# Side-chain swaps in a minibinder designed against Tdi1

The target was a T6SS immunity protein Tdi1 C-terminal domain-containing protein from Pseudoxanthomonas.

Target sequence: MAITLDELSVALGEAGRDTLLADWHWLTGEGVQPLMLTLAGDAFVQLVGDDGIYLLDCAQGLLQKVADDVPEFLAQLGNADFVADAFRFDLVAPRIREGGLPAAGQVLALRVPLPLGGLLETDNLEPAELAAHFALTGQLHAQVAALAPGQAVSDISFATE

Starting binder sequence: SEEERREFEEEMRELMEEMQEIMAEIREAEEAGEDDEELKELIEEYSEVVQIMIREQAEYYANQ

All structures and outcomes below were model-based predictions, and none was tested experimentally.

## 1. Binder positions 43 and 58

With arginine in place of Ile43 and isoleucine in place of Ala58, the binder was predicted to be far superior to the starting design. On the second helix, Arg43 kept the contact with target Gln33 and reached Val48, while Ile58 added target Asp6 to Leu5. Both larger side chains plausibly covered more surface, and both were retained.

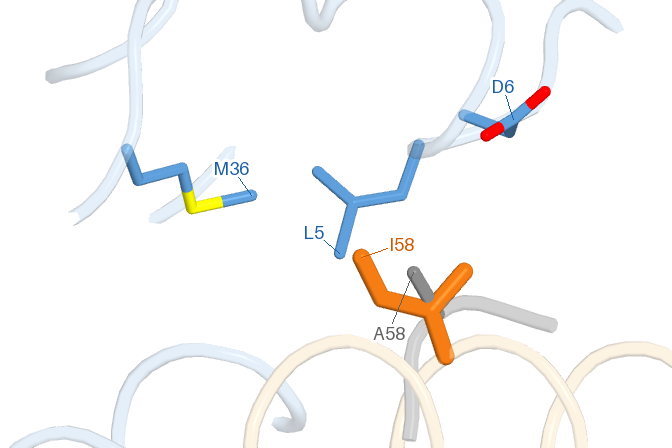
Isoleucine (orange) in place of Ala58 (gray), with target Leu5, Asp6 and Met36 (blue). The close-ups each come from a single predicted structure, whose polar contacts are dashed; some don't hold up in repeat predictions, and the text doesn't count them.

## 2. Binder positions 30 and 53

Methionine in place of Glu30 and isoleucine in place of Met53 likely made binding much looser. Position 30 made no steady contact either way. Met53 had spanned target Val70 and Leu74, whereas the shorter, branched isoleucine reached only Leu74, a possible cause.

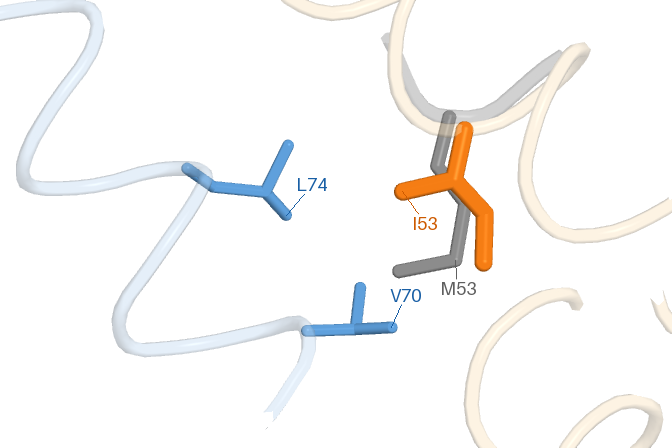
Isoleucine in place of Met53, with target Val70 and Leu74.

## 3. Binder positions 40 and 43

With alanine in place of Lys40 and serine in place of Arg43, the mutant underperformed the best design so far in the predictions. Ala40 lost a salt bridge to target Asp18, and Ser43 lost target Val48 and only grazed Gln33. Either shortening could have been responsible.

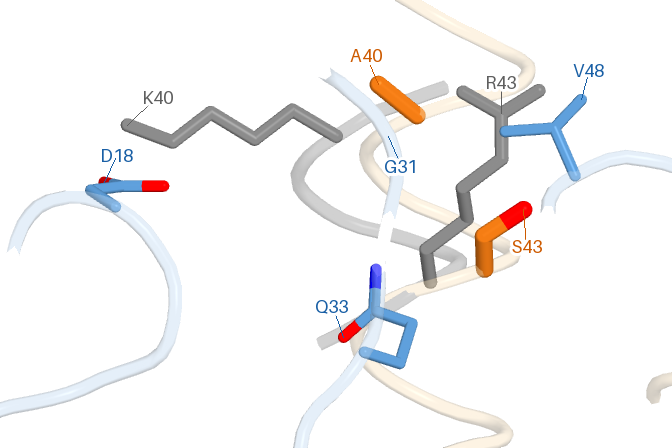
Alanine in place of Lys40 and serine in place of Arg43, with target Asp18, Gln33 and Val48.

## 4. Binder positions 51 and 57

The mutant with methionine in place of both Gln51 and Gln57 was predicted to bind worse. The glutamines had hydrogen-bonded to the target backbone at Pro34 and Leu74, respectively. Methionine preserved their packing, and Met51 added target Arg17, but neither could donate a hydrogen bond.

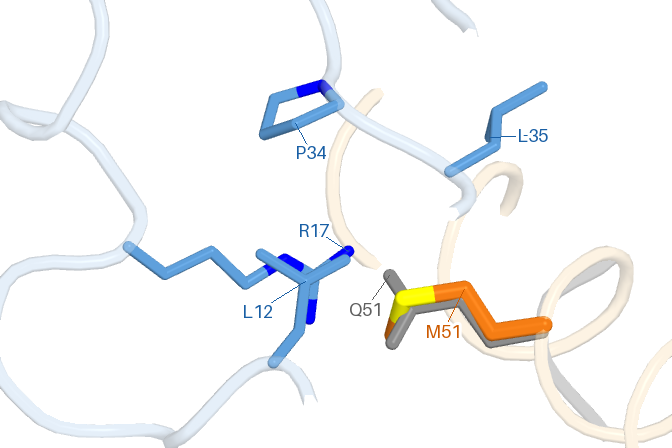
Methionine in place of Gln51, with target Leu12, Arg17, Pro34 and Leu35.

## 5. Binder positions 19 and 43

With tyrosine in place of Met19 and methionine in place of Arg43, the mutant lost heavily on predicted affinity. Tyr19, on the first helix, touched target Pro71 as well as Val70; Met43 kept target Gln33 but lost Val48. The bulky ring, the loss of arginine, or both may have mattered.

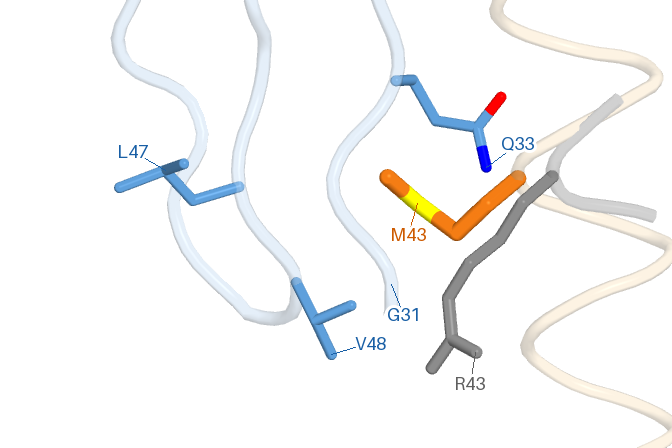
Methionine in place of Arg43, with target Gln33 and Val48.

## 6. Binder position 44

Valine in place of Glu44 was expected to give stronger binding than the best design so far. Glu44 had lain near the similarly charged target Asp18. Valine only brushed target Asp18 and Gln33, so relief of repulsion was the likely benefit. The swap was carried forward.

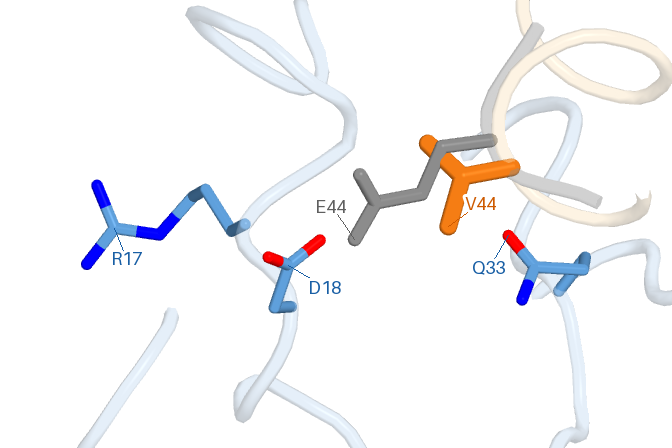
Valine in place of Glu44, with target Arg17, Asp18 and Gln33.

## 7. Binder positions 27 and 54

With methionine in place of Arg27 and leucine in place of Ile54, the binder was modelled as far inferior. Met27 gave up a salt bridge to target Asp51. Leu54 still met target Leu35, Met36 and Phe73, but neighbouring packing shifted, with binder Met12 gaining target Leu74 and binder Met53 losing it. Charge and shape could both have contributed.

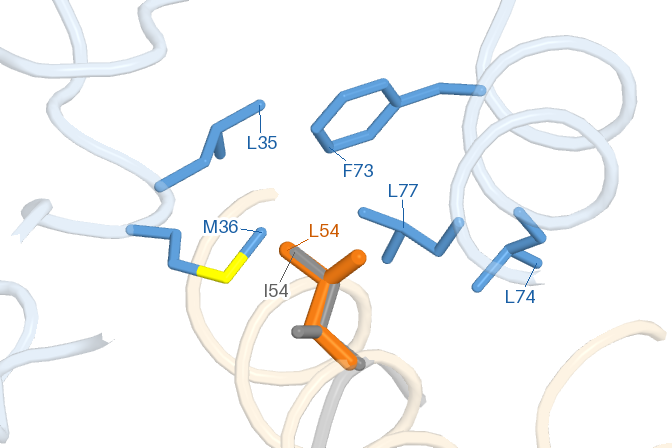
Leucine in place of Ile54, with target Leu35, Met36 and Phe73.

## 8. Binder positions 16 and 19

Leucine in place of Met16 and tyrosine in place of Met19 likely loosened binding greatly. Leu16 kept target Pro71, which Tyr19 again reached alongside Val70. Despite gains elsewhere, binder Arg43 lost target Val48 and binder Ser47 lost target Gln33. The ring may have nudged the binder aside, although it was never tested alone.

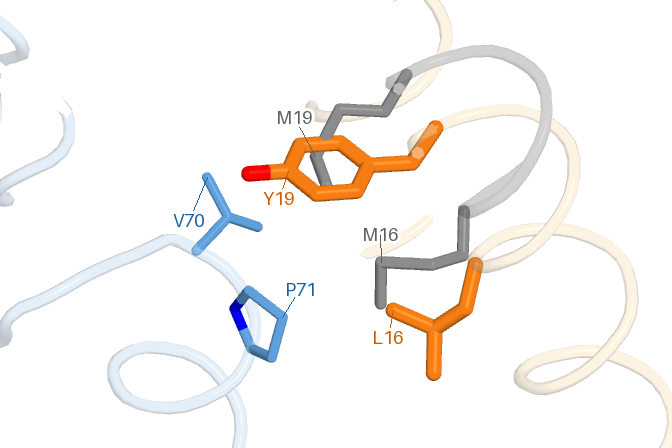
Leucine in place of Met16 and tyrosine in place of Met19, with target Val70 and Pro71.

## 9. Binder positions 43 and 54

With glutamate in place of Arg43 and valine in place of Ile54, predicted binding fell far short of the best design so far. No reliable bound arrangement emerged, so new contacts could not be assigned. The swaps reversed a charge beside target Val48 and shrank the side chain against target Leu35, Met36 and Phe73.

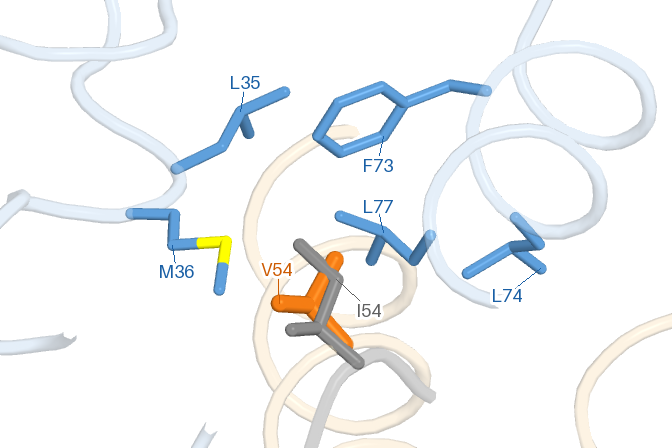
Valine in place of Ile54, with target Leu35, Met36 and Phe73.

## 10. Binder positions 23 and 51

The mutant with leucine in place of Met23 and alanine in place of Gln51 probably bound about equally well, and was not retained. Leu23 lost a marginal contact with target Asp51. Ala51 kept target Leu35 but lost Leu12 and the hydrogen bond to Pro34, suggesting that these were dispensable or offset by new contacts elsewhere.

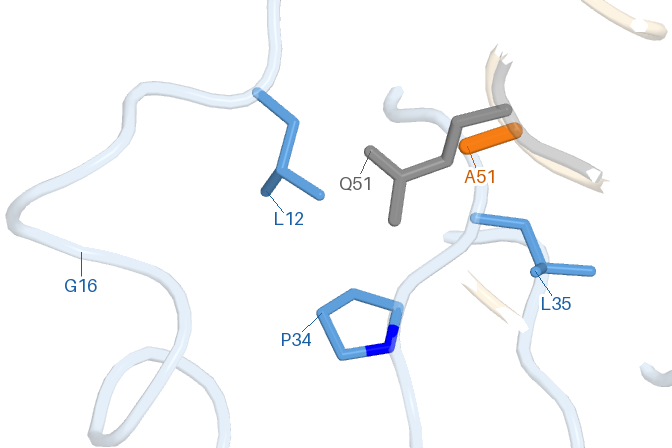
Alanine in place of Gln51, with target Leu12, Pro34 and Leu35.

## 11. Binder position 54

With methionine in place of Ile54, the mutant lost on computed affinity. Met54 still lay against target Leu35, Met36 and Phe73. Some packing appeared elsewhere, but binder Arg27 lost its salt bridge to target Asp51, and binder Gln57 its hydrogen bond to target Leu74. This hydrophobic patch apparently favored isoleucine's particular shape.

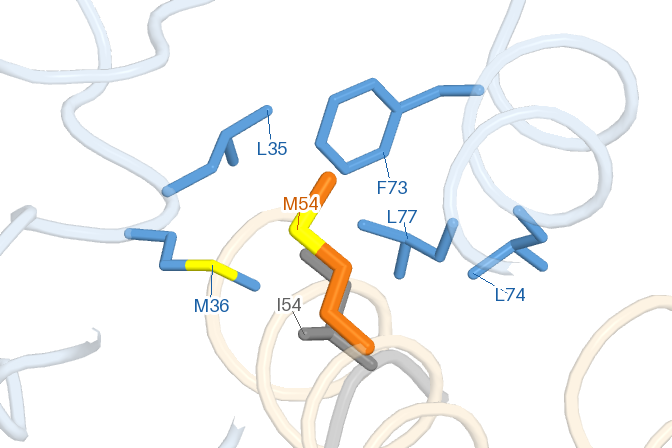
Methionine in place of Ile54, with target Leu35, Met36 and Phe73.

## 12. Binder positions 19 and 58

Alanine in place of Met19 and leucine in place of Ile58 were expected to leave binding on par with the best design so far. Ala19 lost target Val70, while Leu58 kept target Leu5 and exchanged Asp6 for Met36. Either both swaps were tolerated or their effects cancelled; neither was kept.

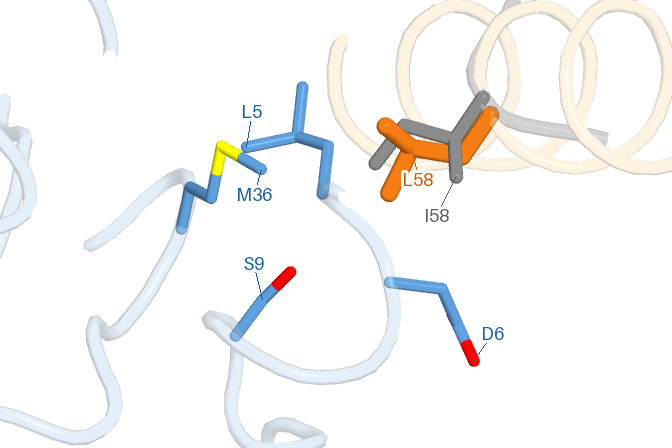
Leucine in place of Ile58, with target Leu5, Asp6 and Met36.

## 13. Binder position 44

With methionine in place of Val44, the binder was predicted to be roughly equivalent. Met44 only skimmed target Arg17, Asp18 and Gln33, consistent with this position benefiting from the absence of negative charge more than from packing. Valine stayed.

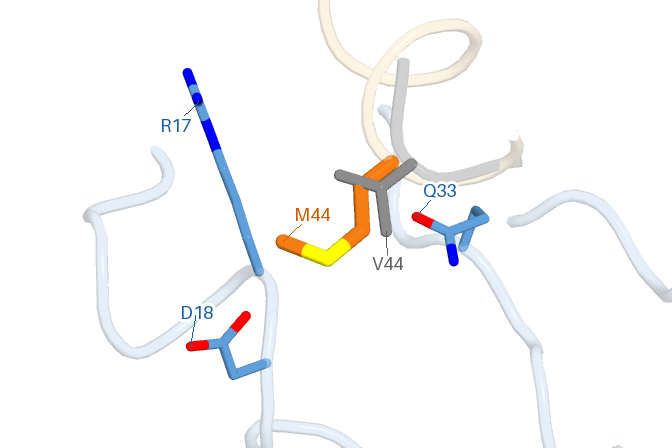
Methionine in place of Val44, with target Arg17, Asp18 and Gln33.

## 14. Binder positions 51 and 54

Leucine in place of both Gln51 and Ile54 likely made the binder far looser. The complex could not be modelled with confidence, leaving the cause unresolved. Both original residues had rested on target Leu35, and every mutant lacking Ile54 had fared poorly.

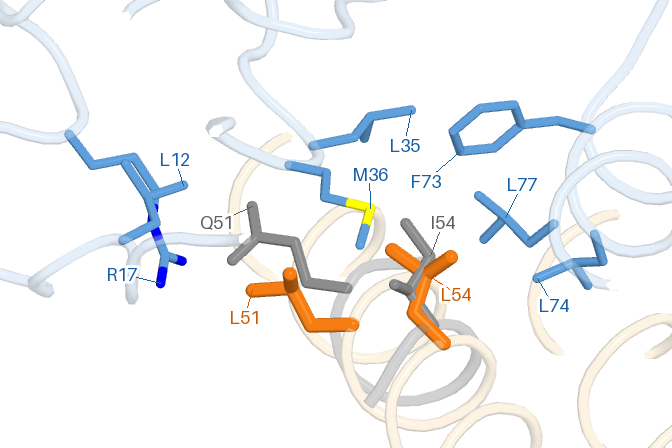
Leucine in place of Gln51 and Ile54, with target Leu12, Leu35, Met36 and Phe73.

## 15. Binder positions 50 and 61

With isoleucine in place of Val50 and leucine in place of Tyr61, the mutant outperformed the best design so far in the predictions. Ile50 kept target Leu35 and Val70, while Leu61 settled on target Leu77 and Gly78, where tyrosine had made no steady contact. Binder Gln57 and Ile58 also gained target Leu77 and Met36, respectively. Broader hydrophobic packing plausibly helped, and both swaps were retained.

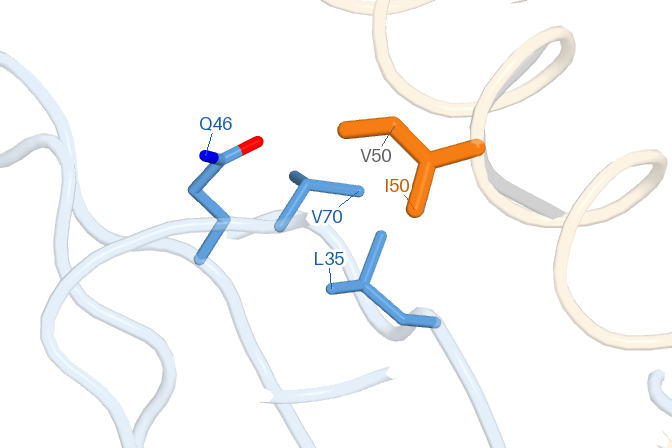
Isoleucine in place of Val50, with target Leu35, Gln46 and Val70.

## 16. Binder positions 48 and 58

The mutant with arginine in place of Glu48 and tyrosine in place of Ile58 was predicted to bind much worse. Arg48 paired with target Glu14, but a salt bridge to target Arg17 became a like-charge encounter. Tyr58 kept target Leu5 while losing Asp6 and Met36, and binder Leu61 left target Leu77 and Gly78. Repulsion and ring bulk were both plausible causes.

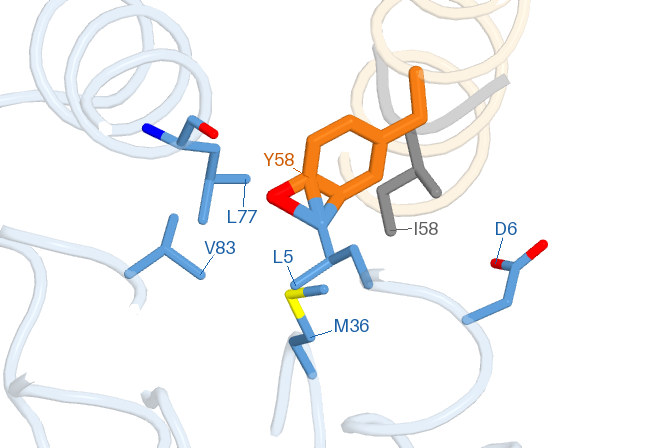
Tyrosine in place of Ile58, with target Leu5, Asp6 and Met36.

## 17. Binder positions 23 and 41

With arginine in place of both Met23 and Glu41, the mutant won on predicted affinity, and both swaps were kept. Arg23 turned a glancing contact with target Asp51 into a salt bridge. Position 41 made no steady contact either way, although its charge reversal might also have helped against this acidic target.

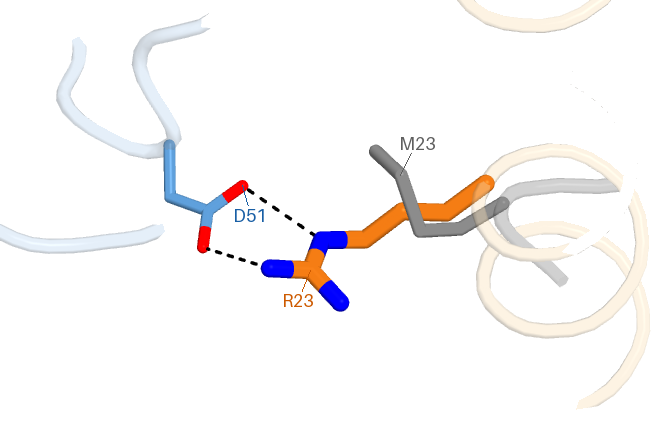
Arginine in place of Met23, with target Asp51.

## Final design and target preferences

Mutant 17 was the best overall and was predicted to bind far better than the starting design. It carried the new residues Arg23, Arg41, Arg43, Val44, Ile50, Ile58 and Leu61.

Final binder sequence: SEEERREFEEEMRELMEEMQEIRAEIREAEEAGEDDEELKRLRVEYSEVIQIMIREQIEYLANQ

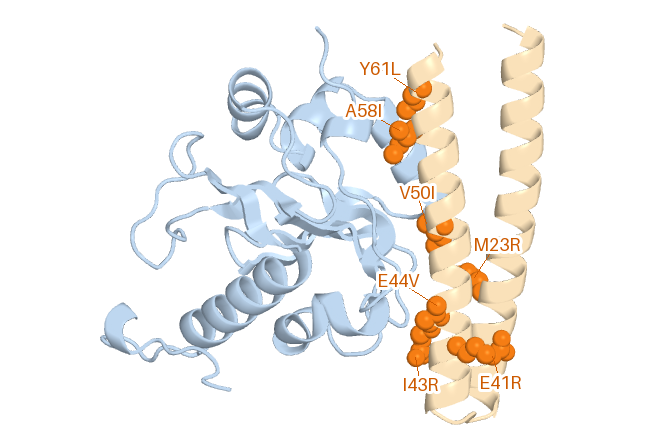
The final complex, with the target pale blue, the binder pale orange and side chains that differ from the start as orange spheres.

The predictions favored an aliphatic face on the binder's second helix: Ile50 on target Leu35 and Val70, Met53 on Val70 and Leu74, Ile54 on Leu35, Met36 and Phe73, isoleucine or leucine at 58 on Leu5, and Leu61 on Leu77 and Gly78. Around this face, favored designs had Arg43 against target Val48, Gln57 hydrogen-bonded to the target backbone at Leu74, Arg23 paired with target Asp51, and an uncharged residue at 44.

The clearest things to avoid were glutamate at binder position 44, near target Asp18, and replacement of Ile54. Mutants with tyrosine at 19 or 58, isoleucine at 53, or arginine at 48 beside target Arg17 were also disfavored, although each of those swaps was tested only alongside another.